# Antibody Fv variants against a Streptomyces thioredoxin family protein

Target, a thioredoxin family protein from Streptomyces: MKYASAVIEVNSVEQFSELLDTEPRLIVMFTATWCGPCRAIKPEFDRQSMEHGTVTFASVDIDRTPELARQFRIRQVPTFFAIVDGEQHDNFSGANWQRLDDMVHYLASH

Starting Fv, with VH and VL each numbered sequentially: VH: EVQLQQSGAELVRPGALVKLSCKASGFNIRGYNIHWVKQRPEQGLEWIGRIYTLINYAIYDPKFQGKASITADTSSNTAYLQLSSLTSEDTAVYYCARDIRTSRLSALGYWGQGTSVTVSS VL: DIQMTQSPASLSVSVGETVTITCRASENINNELAWYQQKQGKSPQLLVYAASNLADGVPSRFSGSGSGTQYSLKINSLQSEDFGNYYCQHYVSLKPWTFGGGTKLEIK

All structures and effects on binding reported here were computed, and none was measured in an experiment.

## CDR-H2 and its neighboring loops

The first variant, VH Y52N/R101H, was of interest because it impaired predicted binding. In CDR-H2, Y52 had lain against target S17, L20 and D21 and hydrogen-bonded to D21, whereas the shorter asparagine only grazed L20 and D21. In CDR-H3, histidine lost the packing and backbone hydrogen bond that R101 had made with target D85. VH I55 and N56 also lost contact with target V13 and Q71, respectively. Either replacement could have been responsible, and the starting design remained the baseline.

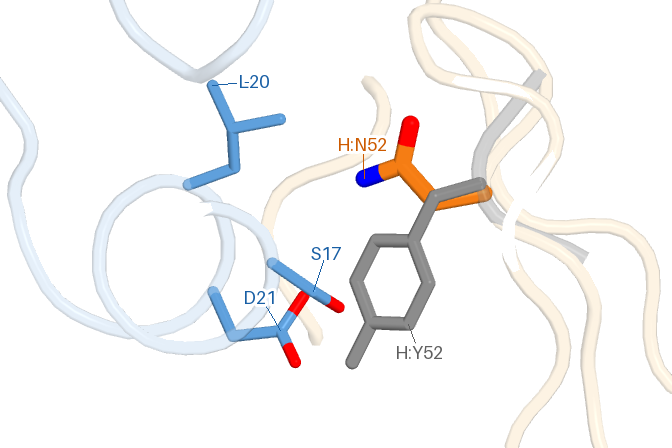
VH Y52N beside target S17, L20 and D21, with the old side chain in gray, the new one in orange and target residues in blue. The close-ups each come from a single predicted structure, whose polar contacts are dashed; only those that persist from model to model count as bonds in the text.

Predicted affinity for the VH I55V variant went down. I55 had filled a largely hydrophobic patch formed by target V13, F16, S17, L20, L68 and F72. Valine, one carbon smaller, no longer reached S17, and the contacts of VH Y52 with target L20 and VH N56 with target Q71 also disappeared. The patch appeared to need the full bulk of isoleucine.

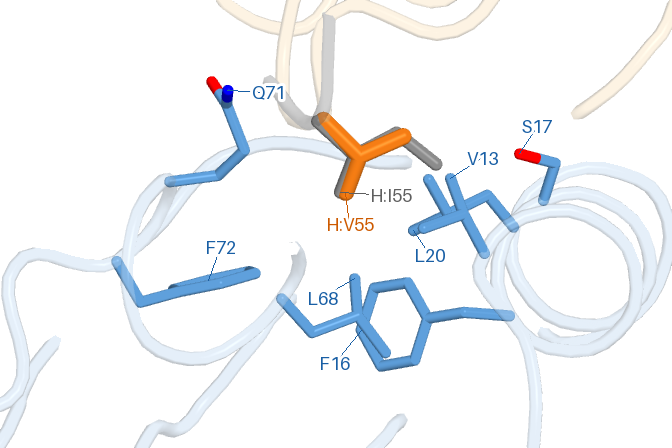
VH I55V with target V13, F16, S17, L20, L68, Q71 and F72.

Applied to the baseline, VH N33K was roughly neutral for predicted binding. This CDR-H1 asparagine had only brushed target D21, and lysine brushed L20 and D21 without forming a salt bridge. VH Y52 lost its packing on target L20 and VH R101 let go of target D85, at no evident net cost. The replacement was not kept.

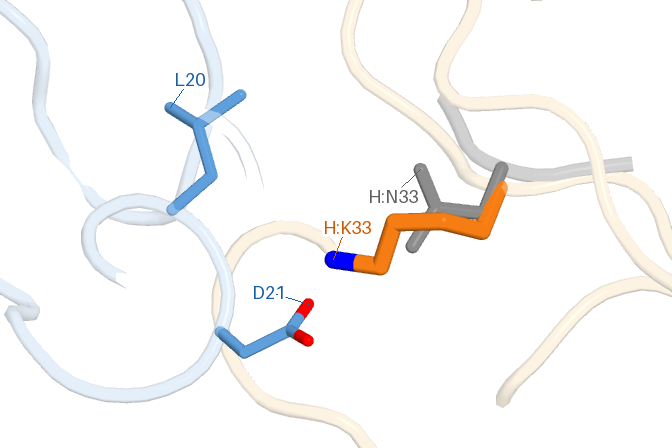
VH N33K near target L20 and D21.

For VH R30Q, the model indicated essentially unaltered binding. R30, in CDR-H1, had hydrogen-bonded to target Q88 and the backbone of Q71. Glutamine made no stable contact, while VH R104 gained packing on target P24. The arginine's bonds may have been worth little, as is common where water competes for them, or the new contact may have compensated. The baseline was unchanged.

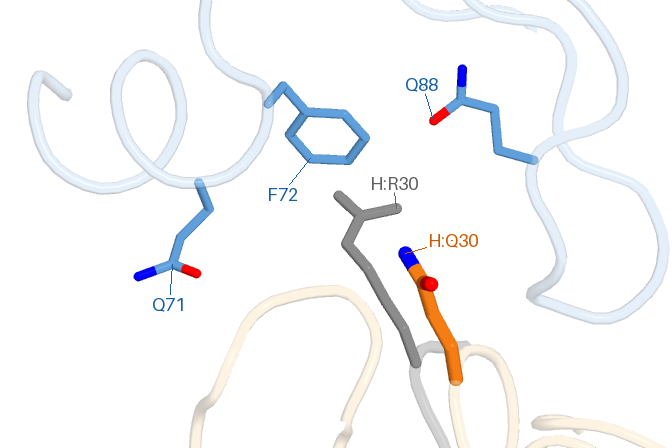
VH R30Q near target Q71, F72 and Q88.

## CDR-H3, CDR-H1 and the target's D85–E87 segment

VH R101G/S103T merited attention because it weakened modelled binding. Glycine removed the side chain that had packed on target D85 and bonded to its backbone. S103 had lightly touched target P24 and D85, and threonine touched only D85. Since the same R101 contacts had vanished without penalty in VH N33K, added loop flexibility or the branched threonine may also have mattered.

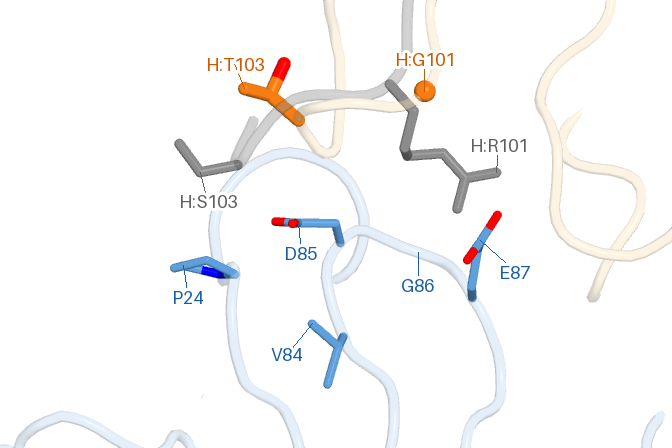
VH R101G/S103T with target P24 and the V84–E87 segment.

Predicted affinity for the VH S103G variant went up, and it became the baseline. Glycine made only glancing contacts, but these now included target T22 and E23 as well as P24 and D85. No new bond explained the gain. Without a side chain, and with greater backbone freedom, this position may have let CDR-H3 settle closer to the target loops.

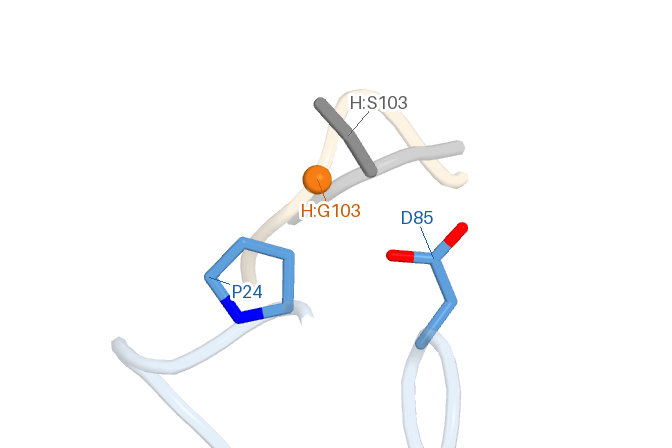
VH S103G near target P24 and D85.

Added to that baseline, VH Y32N/D99E favored binding in the model, and both replacements were carried forward. Y32, in CDR-H1, had made no stable contact, whereas asparagine hydrogen-bonded to target E87. Position 99 stayed out of contact with either acid. Elsewhere in CDR-H3, R101 and R104 bonded to the backbones of target D21 and T22, respectively, and the G103 backbone bonded to target D85, although L105 lost its packing on D21. The gain could have come from the E87 bond, the altered loop contacts or both.

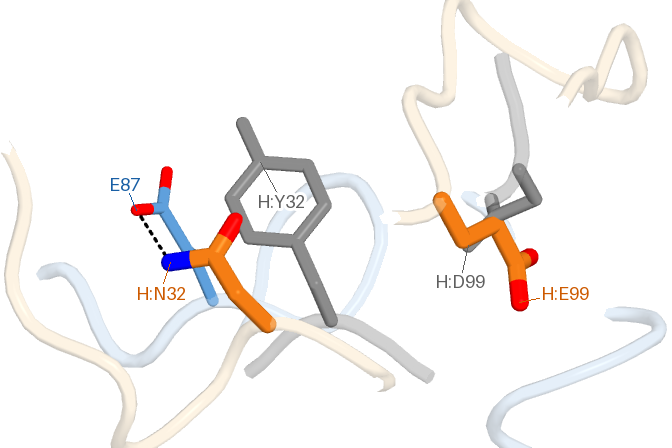
VH Y32N/D99E with target E87.

For VH N32D, the model indicated impaired binding. Aspartate is nearly the same size as asparagine, but it exchanged a hydrogen-bond donor for a negative charge close to target E87. The lost bond and like-charge repulsion probably accounted for the decline, and N32 was retained.

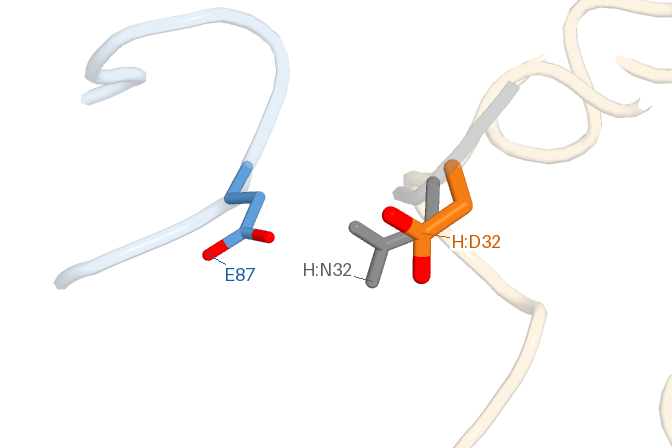
VH N32D beside target E87.

## The target helix from V13 to T22

VH Y52N, now made alone, was informative because it sharply reduced predicted binding. The ring's packing on target S17, L20 and D21 and its hydrogen bond to D21 gave way to a faint contact with L20, and VH I55 again lost target V13. New hydrogen bonds from VH R50 to target S17 and from VH R101 to the target L20 backbone did not compensate. Tyrosine probably suited this site by offering both a broad packing surface and a hydroxyl.

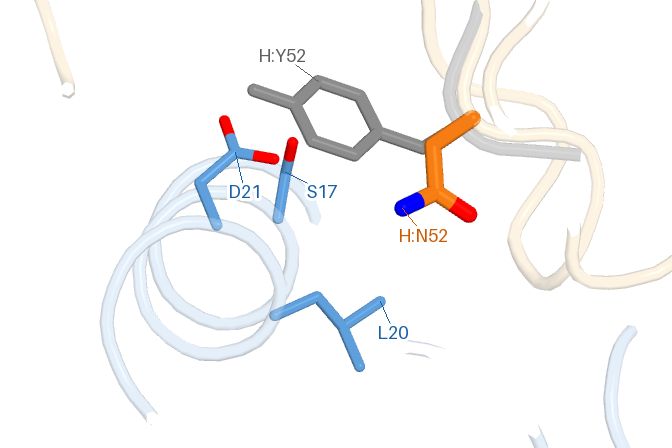
VH Y52N with target S17, L20 and D21.

Predicted affinity for the VH R101Y variant fell steeply. R101 had packed on target D21 and D85 and bonded to the D21 backbone. The variant could not be placed reliably on the target, so its contacts remained unknown. A rigid, uncharged ring was plausibly a poor substitute for a flexible cation between these acidic residues.

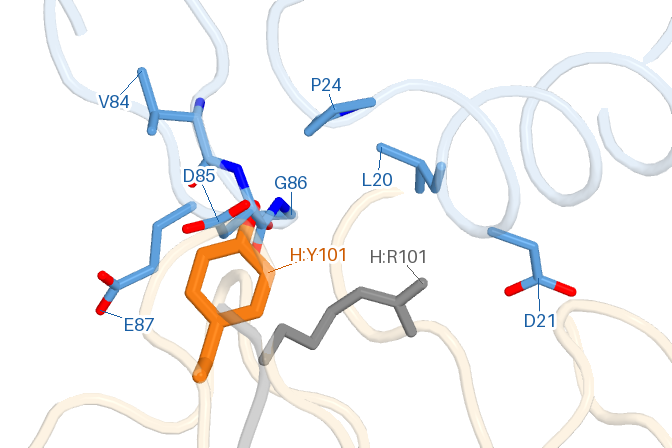
VH R101Y laid onto the earlier design's pose, with target L20, D21, P24 and V84–E87.

On the same baseline, VL S93A was about neutral for computed binding and was not kept. This CDR-L3 serine had hydrogen-bonded to the backbone of target D21. Alanine, lacking the hydroxyl, only skimmed D21 and T22, while VH R101 gained a bond to the target L20 backbone. The serine's bond seemed either minor or readily offset.

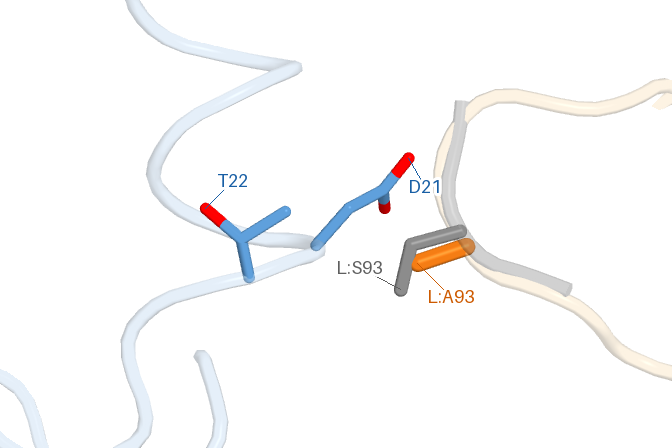
VL S93A near target D21 and T22.

For VH Y57M/T102H, the model indicated greatly impaired binding. Methionine in CDR-H2 packed on target V13, E14 and S17, as tyrosine had, and histidine in CDR-H3 grazed target D85, as threonine had. VH R104 gained packing on target T22. These contacts did not explain the decline, which could not be assigned to either replacement.

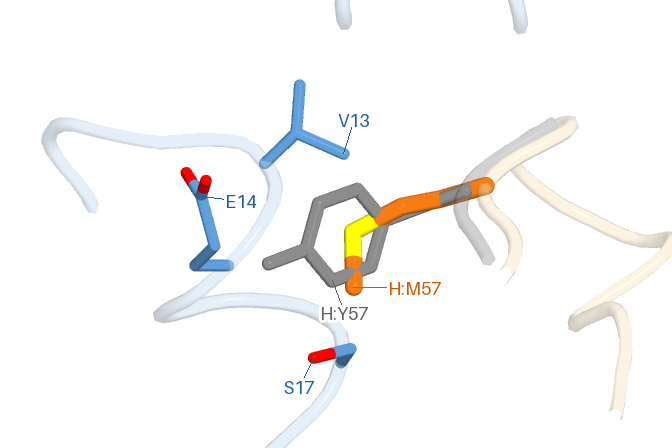
VH Y57M with target V13, E14 and S17.

## CDR-H3, CDR-L3 and the surroundings of target D21

VH G103P/R104Y deserved a look because it lowered predicted binding. The G103 backbone had hydrogen-bonded to target D85, but proline, which restricts the backbone and has no amide hydrogen, merely brushed it. Tyrosine packed on target P24 in place of the R104 bond to the T22 backbone, and VH R101 moved its backbone bond from target D21 to D85. Loop stiffening or the loss of a positive charge could each have contributed.

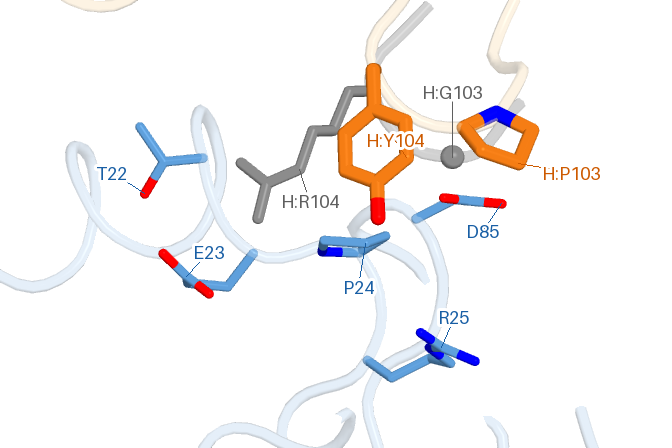
VH G103P/R104Y with target T22, E23, P24, R25 and D85.

Predicted affinity for the VL L94R variant rose, making it the new baseline. Leucine in CDR-L3 had packed on target E18 and T22, whereas arginine packed only on E18, without a salt bridge. VH R101 left the target D21 backbone, bonded to the D85 backbone, and both packed and formed a salt bridge with E87. VH G103 and R104 lost their bonds to target D85 and T22. The benefit may have come from this rearrangement or from a better charge match to the acidic surface.

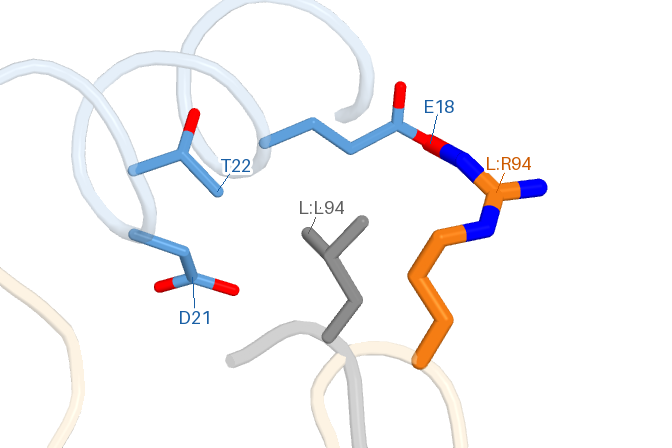
VL L94R near target E18, D21 and T22.

Introduced into this baseline, VH R104N/L105E disfavored binding in the model. Position 104 remained marginal, with light contacts shifting from target D21 and T22 to T22 and P24. L105 had packed on target D21 and shared a backbone-to-backbone hydrogen bond with it, but glutamate made no stable contact. VH R101 returned to D21, abandoning target D85 and E87. Removing a cation and adding an anion probably suited this acidic region poorly, although the two effects were not separated.

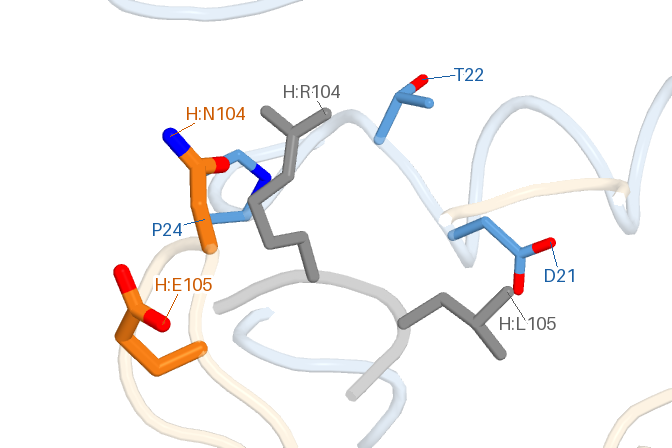
VH R104N/L105E with target D21, T22 and P24.

For VH Y52L/R101A, the model indicated much weaker binding, along with a shifted pose. Leucine preserved packing on target S17 and L20 but lost both packing and hydrogen bonding to D21. Alanine gave up the R101 interactions with target D85 and E87. The VH N32 bond to target E87, VH I55 packing on V13 and VL S93 bond to D21 also disappeared. Weakening both sites together probably loosened the wider interface.

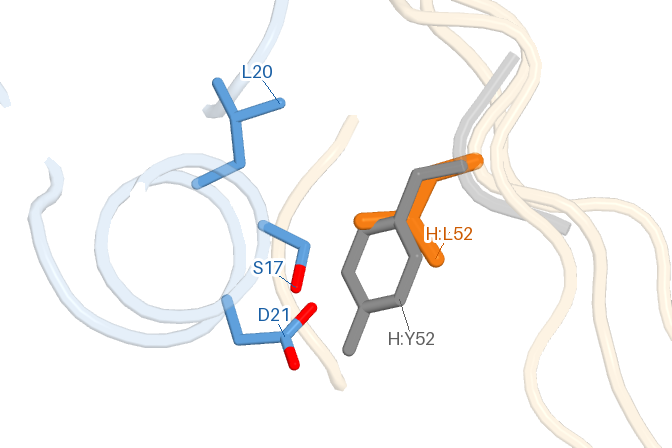
VH Y52L with target S17, L20 and D21.

## The final interface

The best design carried VH Y32N/D99E/S103G and VL L94R. Its predicted binding was far better than that of the starting Fv, and its interface was modelled with confidence.

Final Fv: VH: EVQLQQSGAELVRPGALVKLSCKASGFNIRGNNIHWVKQRPEQGLEWIGRIYTLINYAIYDPKFQGKASITADTSSNTAYLQLSSLTSEDTAVYYCAREIRTGRLSALGYWGQGTSVTVSS VL: DIQMTQSPASLSVSVGETVTITCRASENINNELAWYQQKQGKSPQLLVYAASNLADGVPSRFSGSGSGTQYSLKINSLQSEDFGNYYCQHYVSRKPWTFGGGTKLEIK

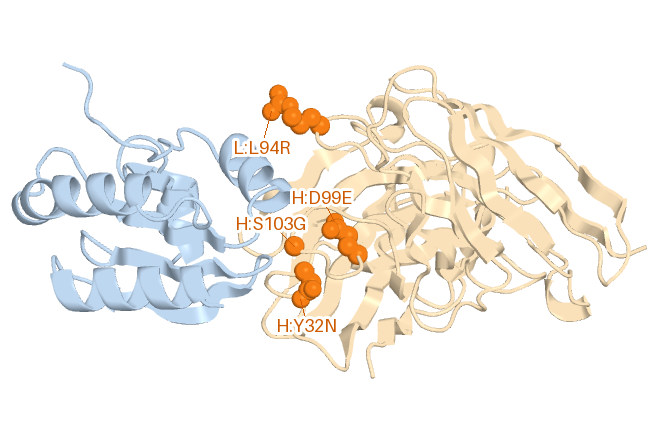
The whole final complex, with the target in pale blue, the Fv in pale orange and side chains that differ from the start as orange spheres.

The predictions favored a close hydrophobic fit from CDR-H2, with isoleucine at VH 55 in the patch around target F16, L20, L68 and F72, and tyrosine at VH 52 spanning target S17, L20 and D21. VH L54 and Y57 extended this packing and VH R50 formed a salt bridge with target D21, although none of these was varied alone.

Along the target's acidic surface, the predictions favored hydrogen-bond donors and positive charge: asparagine at VH 32 and arginine at VH 101 facing E87 and D85, and arginine at VL 94 beside E18. Glycine was preferred at VH 103, and VH L105 lay against target D21. VH 30, VH 33 and VL 93 each tolerated the replacement tried.

The predictions disfavored smaller side chains at VH 52 or 55, a negative charge at VH 32, and every variant that removed VH R101. On the weaker evidence of paired replacements, they also argued against stiffening CDR-H3 or making it more acidic where it met the target.